# Nanobody replacements at the surface of ribosomal protein eS24

The target is eS24, a protein of the small ribosomal subunit, here from an archaeon of the Stenosarchaea group. The site takes in a mostly helical stretch, a short neighbouring strand and the acidic tail that follows it.

Target sequence: MELEIINEKENPLLGRTEMTFKVIHPNGTPSLSDVRSKLAAIRDLANDSFIIEHVRGEYGRSSSVGDARIYASHDRMMGVESLYVLKRNGFVEEKGEDEDGE

Starting nanobody (VHH): QVQLQESGGGLVQAGGSLRLSCAASGNIFSIYLMGWYRQAPGKEREFVAGIKSNGYIDYADSVKGRFTISRDNAKNTVYLQMNSLKPEDTAVYYCAVVVARRDNPSRARLYWGQGTQVTVSS

Here is the predicted structure of the unmutated complex.
């Protein structure tokens, strides 16, 4: 898959960079994990300092549009982002998933 | 290893008030978030209110202006003051607490309370 950054702007009130990107995926819709890995590689991001809010397919195309938020630190990201977004990006796990993280 | 004790639910007439509380205890390293969710019969669990470690507070649109979240950091307790209650607020209310992991600080764990029933009669 290929990833292209469409737009990005700073949000100094929340201490983050807000980014819109496009994913071209002729071999099918990628997982959020795959998109996270690609974006981190392109922008040299720390894996624990950004989230992808959602990736929406474009009707009738092998492409999707997504939004990311990039923070200066992990602690700021954890303190700003909603529980839903943090869980979807793999930063929060529920009780009963506890044995793998010792 | 973290236990949540909810209280304060019950039956109340429309227009009335209730105050929920949730005390967190056990092996607590650091709390990122404390908050409230609710689940009505046949519906998915939905967000009600949350308070984060940086002091940021958020409410669901349906409860803004009627509900107030607060916390007592010394007791690791979160409160939900529910005023002007409507029959639509009838649900099981769940406390949610997100605790940082000591062994992997880039990850956190979500704990849920047992739930407390709130019933608002017309």
């Amino acid at each position: 898959m290929e990833l292209e950054i469409i737009n990005e702007k700073e949000n100094p009130l929340l201490g983050r960079t807000e980014m819109t990107f496009k994913v071209i995926h002729p071999n099918g819709t990628p997982s959020l994990s795959d998109v996270r890995s690609k974006l981190a590689a392109i922008r040299d991001l720390a894996n624990d300092s950004f989230i992808i809010e959602h990736v929406r397919g474009e009707y009738g195309r092998s492409s999707s549009v997504g939004d990311a938020r990039i923070y200066a630190s992990h602690d700021r990201m954890m303190g700003v982002e909603s529980l839903y977004v943090l869980k979807r990006n793999g930063f929060v796990e529920e009780k009963g998933e506890d044995e793998d993280g010792e | 290893q973290v236990q949540l004790q909810e209280s304060g639910g019950g039956l109340v007439q429309a227009g009335g008030s209730l105050r929920l509380s949730c005390a967190a205890s056990g092996n607590i390293f650091s709390i990122y978030l404390m908050g409230w969710y609710r689940q009505a019969p046949g519906k998915e669990r939905e967000f009600v209110a949350g308070i984060k470690s940086n002091g940021y507070i958020d409410y669901a649109d349906s409860v803004k202006g009627r509900f107030t979240i607060s916390r007592d950091n010394a007791k690791n307790t979160v409160y939900l003051q529910m005023n002007s209650l409507k029959p639509e607020d009838t649900a099981v209310y769940y406390c949610a607490v997100v605790v940082a992991r000591r062994d992997n600080p880039s990850r956190a764990r979500l704990y849920w309370g047992q739930g407390t029933q709130v019933t608002v009669s017309s």

Numbering runs sequentially along each chain, with no antibody scheme. Nothing here comes from an experiment: all structures and all changes in binding are computed.

At the start, the binder's CDR1 and CDR2 meet target residues M78 to E81, while CDR3 pairs backbone to backbone with the target between F91 and K95. Each mutant is built on and compared with the reference, meaning the best design up to that point.

## 1. N54T

With N54T, interaction with the target is predicted to be favoured. This CDR2 position hydrogen bonds to the backbone of target G79 as either residue, but threonine also rests against that glycine. Glycine leaves the backbone exposed, and a short, branched side chain probably covers it more snugly. This mutant becomes the reference.

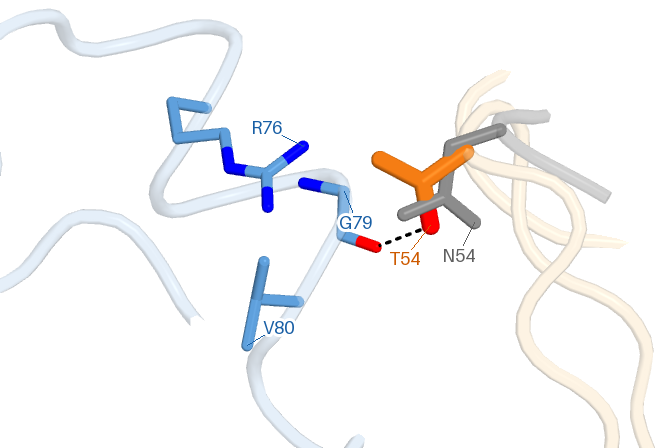
N54T beside target R76, G79 and V80, with the old side chain gray, the new one orange and the target's residues blue. Only one of the repeated predictions is pictured each time, with dashes for its possible hydrogen bonds; the description keeps to bonds found in a majority of the models.

## 2. K52S + R109L

Within the binder, K52S + R109L decreases predicted affinity. In CDR2, K52 lies along target G79 and reaches the backbone of E81, whereas serine only hydrogen bonds to G79. In CDR3, R109 leans on target K95 and forms a salt bridge with D98, but leucine merely grazes E93. Either loss of reach and charge could be responsible, and neither replacement is kept.

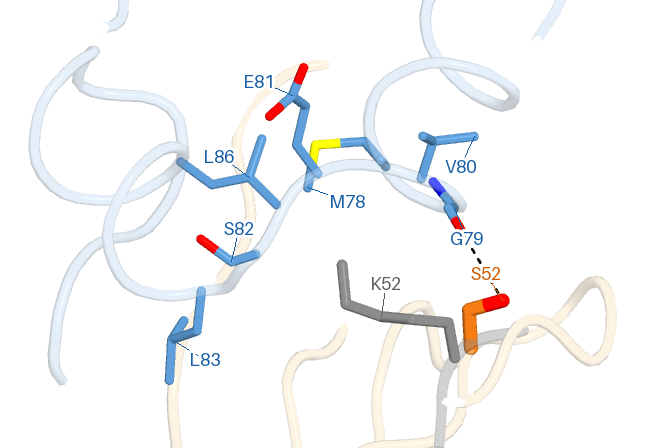
K52S beside target G79, V80 and E81.

## 3. R101D

Should R101D be adopted, the target is expected to be held about equally tightly. R101 in CDR3 forms salt bridges with target E93, D98 and E102, and aspartate makes no lasting contact. Binder W112 gains contact with target E94, while S106 leaves target D48. Exposed salt bridges, especially to a presumably mobile tail, may be worth little. The reference stays.

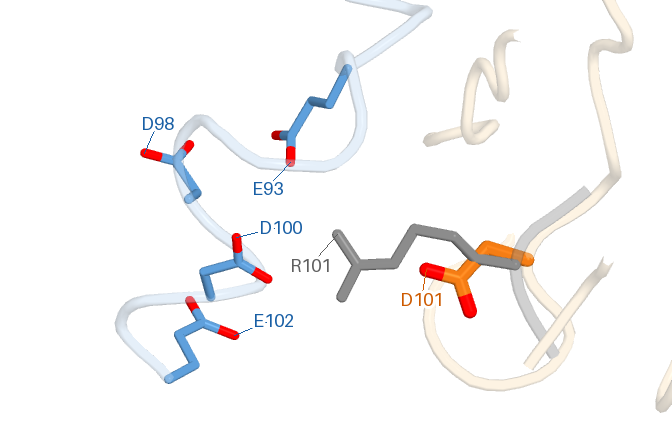
R101D with target E93, D98, D100 and E102.

## 4. S106D + L110W

Against the target, S106D + L110W is predicted to perform far worse than the reference. In CDR3, S106 touches target D48 and makes a backbone hydrogen bond to H74. L110 sits against target L83 and E94, its backbone paired with E93 and K95. The mutant has no reliable modelled pose, so charge repulsion at 106 and crowding at 110 are only guesses. Both are dropped.

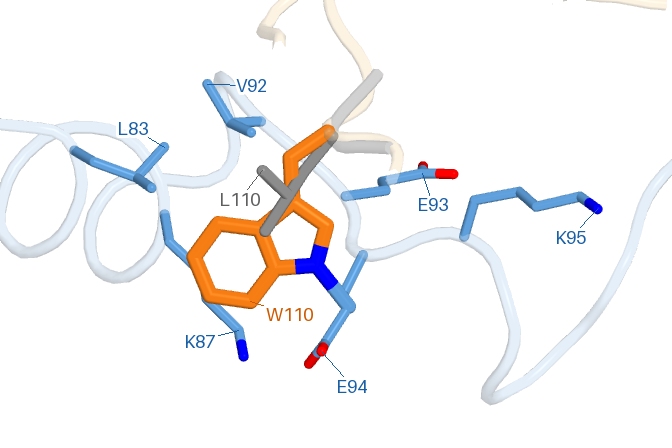
L110W among target L83, K87, V92 and E94.

## 5. L110W + Y111F

The L110W + Y111F mutant is expected to bind far less avidly than the reference. Again the complex cannot be placed with confidence. Y111, which lies against target K95, loses only a hydroxyl, so suspicion falls on the bulky tryptophan shared with mutant 4, though it is not isolated. The pair is discarded.

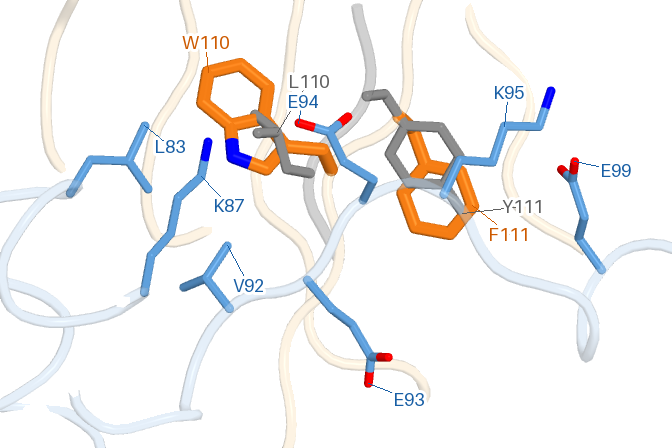
L110W + Y111F near target L83, E94 and K95.

## 6. P105K + A108P

Bearing P105K + A108P, the binder is predicted to bind less strongly. In CDR3, P105 makes a backbone hydrogen bond to target H74, while lysine finds no steady partner. A108 pairs with the backbones of target F91 and E93. Proline keeps the E93 bond and touches M78 but loses F91, as expected of a residue without an amide hydrogen. New contacts elsewhere apparently fail to compensate, and the reference stands.

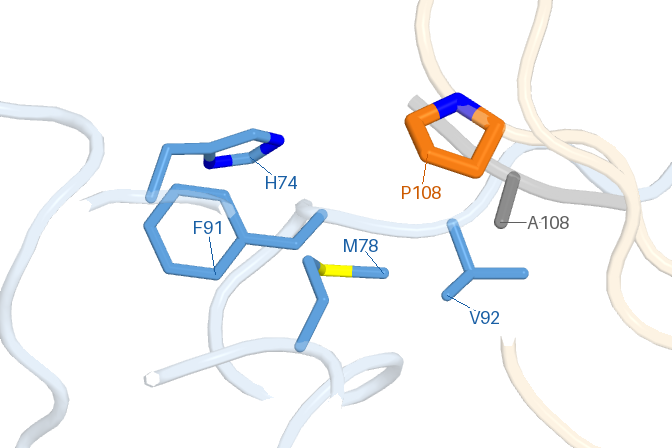
A108P beside target M78, F91 and V92.

## 7. Y32K

With Y32K, the modelled interaction is disfavoured. Y32 in CDR1 hydrogen bonds to target D75 and lays its ring against D75 and M78. Lysine offers a salt bridge to D75 but gives up the packing. This single replacement suggests that covering the methionine matters more here than matching the aspartate's charge. Tyrosine stays.

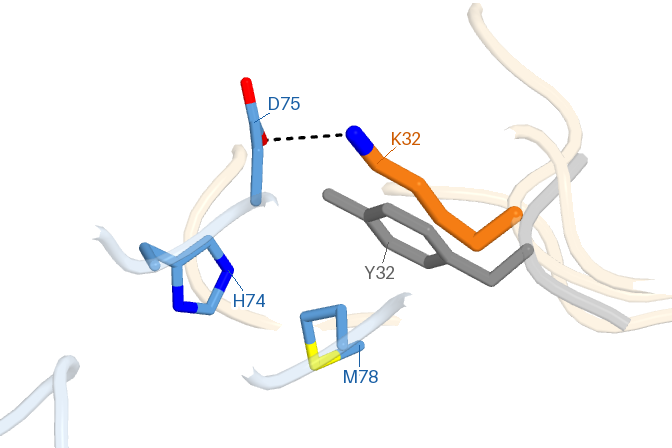
Y32K facing target D75 and M78.

## 8. Y32N + Y111F

Y32N + Y111F lowers the binder's predicted affinity. Asparagine only brushes target M78 and loses the tyrosine's hold on D75. F111 still lies against target K95, although binder R109 no longer does. The missing ring at 32 is the likelier cause, in line with mutant 7, but Y111F may contribute. Neither is retained.

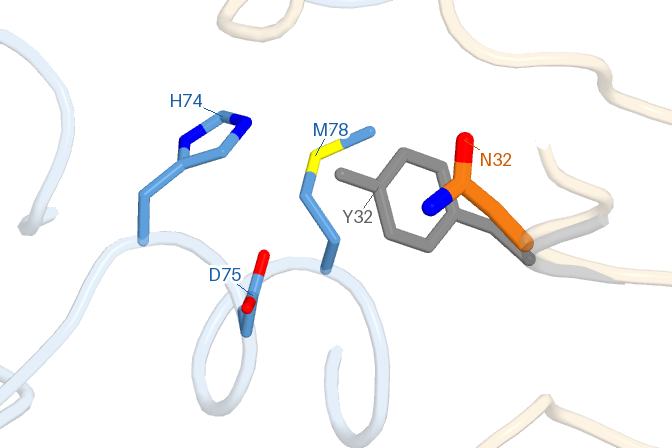
Y32N facing target D75 and M78.

## 9. S106D + R107N

If S106D + R107N is adopted, the target is expected to be held more weakly. D106 loses contact with target D48, a like charge, and scarcely meets H74. N107 cannot reproduce the arginine's salt bridge to target E93. Binder R109 picks up E93, but R101 lets go of it and P105 loses its bond to target H74, suggesting a wider disturbance of CDR3. The reference is unchanged.

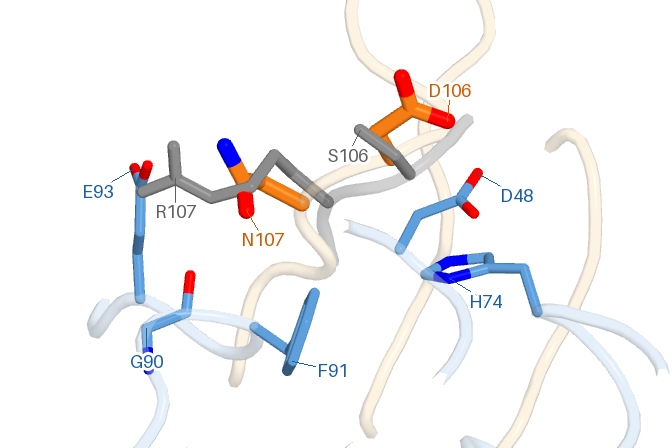
S106D + R107N near target D48, H74 and E93.

## 10. S106A

S106A is predicted to perform on par with the reference. Alanine has only glancing contact with target D48, H74 and F91, in place of serine's packing and backbone hydrogen bond. Those serine contacts therefore seem to add little. With no gain, S106 stays.

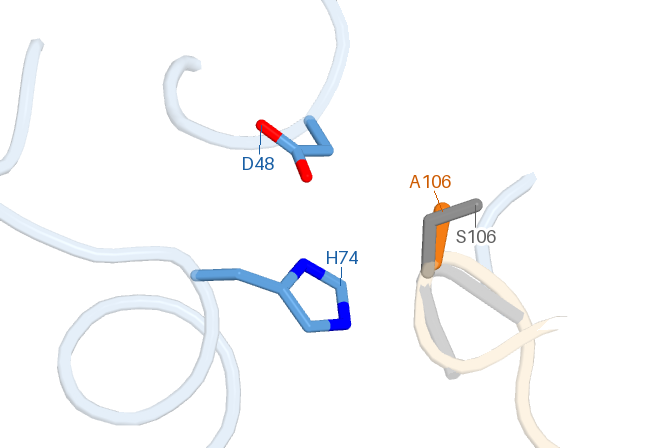
S106A beside target D48 and H74.

## 11. D103E + S106W

The D103E + S106W mutant is expected to bind about as well as the reference. In CDR3, D103 sits near the like charge of target E102, while glutamate has no regular partner. W106 still touches target D48. Binder R109 gains a salt bridge to target E93, but L110 and Y111 lose contact with K95. Position 106 appears to have room for bulk, though gains and losses may be cancelling. Neither is carried forward.

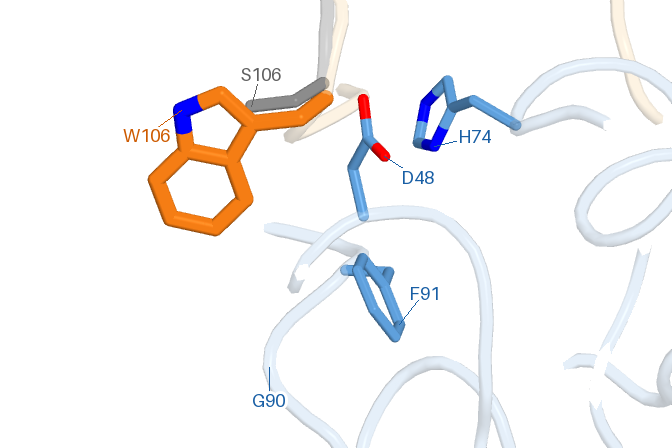
S106W near target D48, H74 and F91.

## 12. S30R + Y32D

Carrying S30R + Y32D, the binder is expected to bind less strongly. S30 in CDR1 has no steady contact, and arginine here only skims target D75. D32 hardly reaches target M78 and puts a negative charge where tyrosine bonded to D75. Losing the ring again plausibly explains the decline, leaving the arginine's own effect unknown. The pair is set aside.

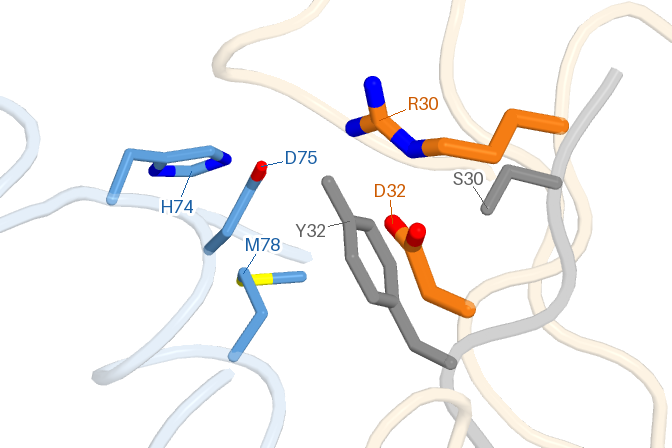
S30R + Y32D near target D75 and M78.

## 13. R107N + L110W

With R107N + L110W, the predicted interaction is strongly disfavoured. The replacements remove the arginine that pairs with target E93 and the leucine beside L83, and no trustworthy pose emerges. R107N still allows a pose in mutant 9, whereas L110W has not with any partner, which points to the tryptophan. Both are dropped.

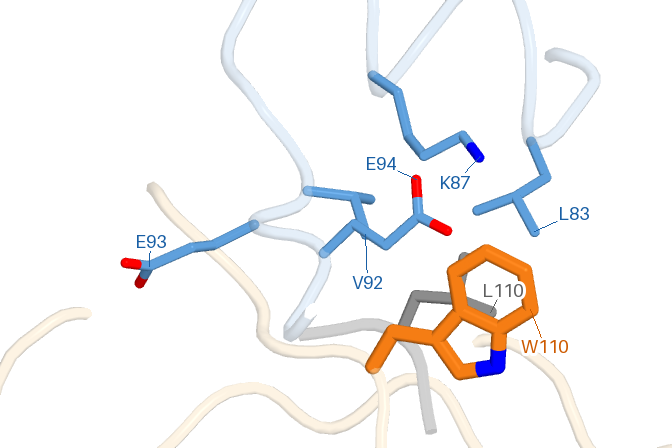
L110W among target L83, K87, V92 and E94.

## 14. S106K + R109H

S106K + R109H decreases the computed affinity. K106 barely meets target H74 and makes no salt bridge with D48. H109 trades the arginine's contacts with target K95 and D98 for faint ones. As in mutant 9, binder R101 loses target E93 and P105 loses H74. Both mutants lacking R109 fare worse, but each carries a second replacement, so its importance remains an inference. The reference holds.

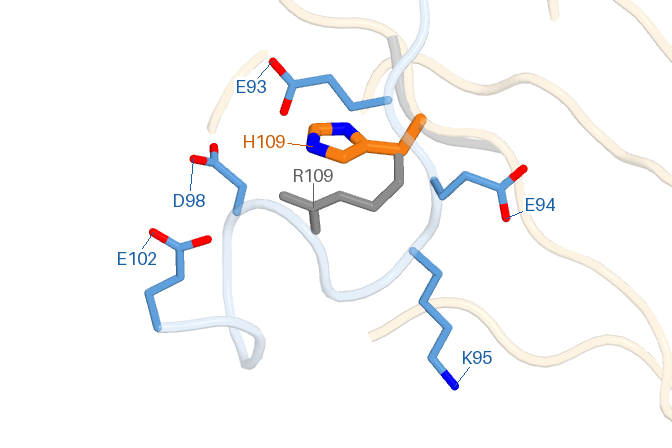
R109H near target E93, K95 and D98.

## 15. R107E + L110I

Should R107E + L110I be adopted, the target is predicted to be held far more weakly. E107 turns a salt bridge with target E93 into a meeting of like charges. I110 still touches target L83 and E94 and adds V92, but loses the backbone bond to K95. Binder R101, P105 and S106 also lose contacts. Repulsion and altered branching could both unsettle CDR3, and neither replacement is kept.

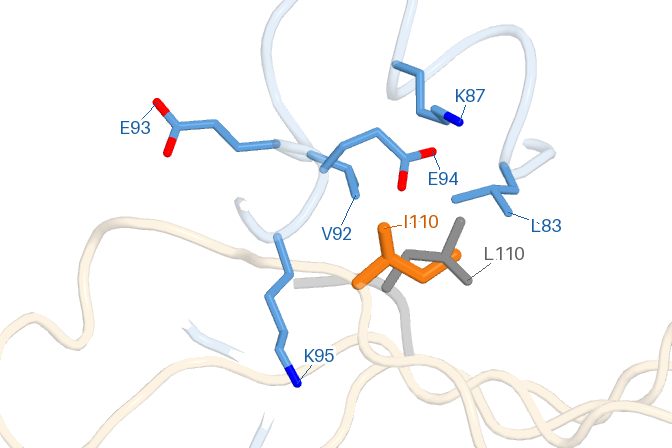
L110I among target L83, V92, E94 and K95.

## 16. R107Y + L110Y

Against the target, R107Y + L110Y is predicted to do far worse than the reference. Y107 gives up the salt bridge to target E93 and rests on F91. Y110 keeps the backbone pairing, spreads across target L83, K87 and V92 to E94, and hydrogen bonds to K87 and E94. Apart from the lost salt bridge, these richer contacts do not explain so large a drop. The pair is discarded.

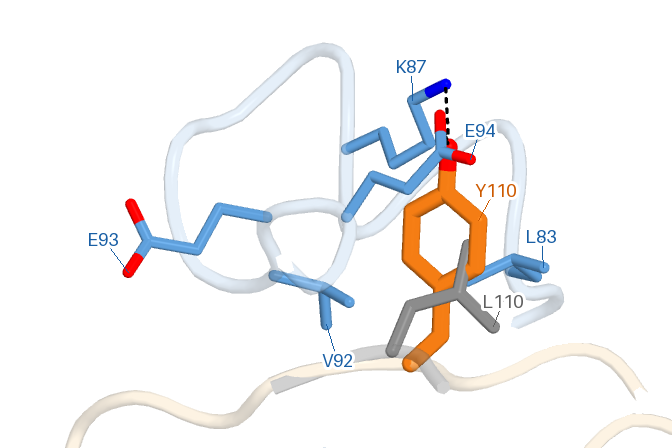
L110Y among target L83, K87, V92 and E94.

## 17. Y56I + D58E

The Y56I + D58E mutant is predicted to bind more avidly than the reference. Neither original CDR2 residue has a steady contact, and E58 has none either, but I56 settles against target V80. Binder K52 also closes on V80 and bonds to its backbone, while L33 meets target L83. Better hydrophobic packing is a plausible cause, although the replacements are not separated. Both join N54T in the new reference.

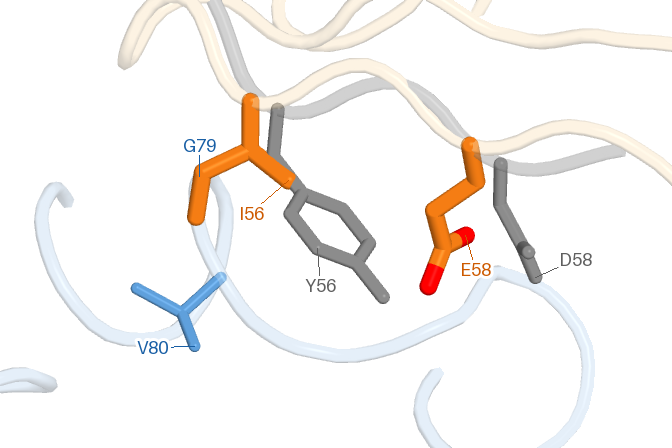
Y56I + D58E with target G79 and V80.

## 18. S30R + A108S

Bearing S30R + A108S, the binder is predicted to bind more strongly. Where serine made no steady contact, R30 lies against target D75 and forms a salt bridge, this time with Y32 still in place. S108 preserves alanine's backbone bonds to target F91 and E93. The new charge pair is the visible gain, but a contribution from A108S cannot be excluded. Both enter the reference.

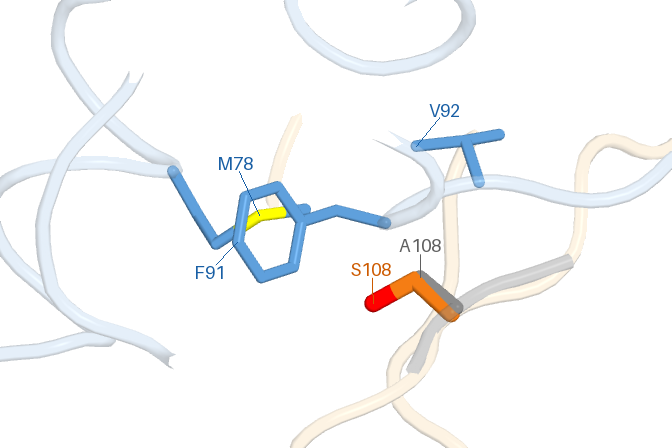
A108S beside target M78, F91 and V92.

## 19. L110Y

With L110Y, the modelled interaction is heavily disfavoured. Tyrosine retains leucine's backbone bonds and its contacts with target L83 and E94, and adds K87. Binder S106 loses target D48 and R109 slips off K95, which hardly accounts for the size of the drop. Still, this mutant shows that the replacement is costly by itself, perhaps because a ring fits poorly in leucine's space. L110 stays.

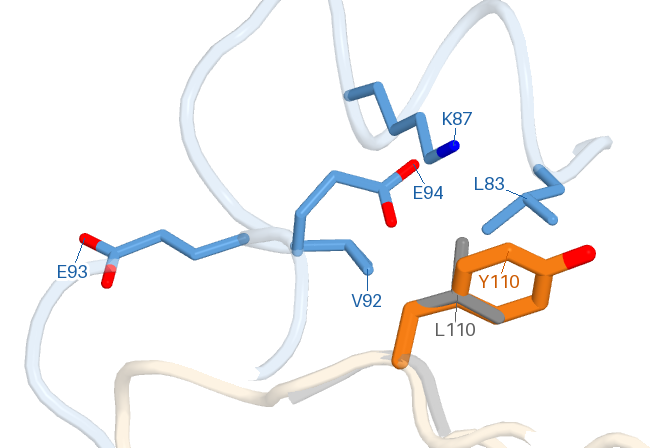
L110Y among target L83, K87, V92 and E94.

## What the target wants from a binder

The best design overall is mutant 18, carrying S30R + N54T + Y56I + D58E + A108S. It is predicted to bind far better than the starting nanobody, with a confidently modelled interface.

Final sequence: QVQLQESGGGLVQAGGSLRLSCAASGNIFRIYLMGWYRQAPGKEREFVAGIKSTGIIEYADSVKGRFTISRDNAKNTVYLQMNSLKPEDTAVYYCAVVVARRDNPSRSRLYWGQGTQVTVSS

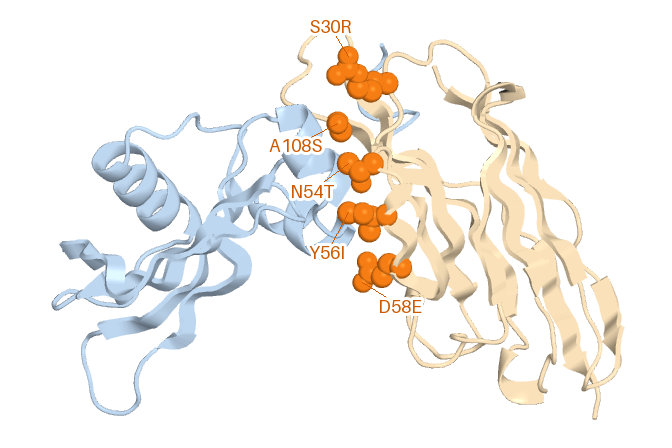
The final complex, with the target pale blue, the binder pale orange and side chains that differ from the start as orange spheres.

The predictions favour a CDR3 that pairs with the target backbone at F91, E93 and K95, with alanine or serine at binder position 108 and leucine at 110, against target L83. On the helical side they favour tyrosine at 32 over target D75 and M78, and threonine at 54 against G79. Isoleucine at 56 against target V80 and arginine at 30 beside D75 also belong to improved designs, though each arrives with a partner.

Positive charge seems useful only in certain places. Mutants that give up binder K52, R107 or R109 all fare worse, always with a second replacement present, while R101 can go at little predicted cost. Position 106 accepts alanine and apparently tryptophan, although mutants with a charge there do worse.

Above all, the predictions argue against an aromatic ring at 110. They also disfavour trading away Y32 and, less conclusively, isoleucine at 110, proline at 108 and an acidic residue at 107 facing target E93.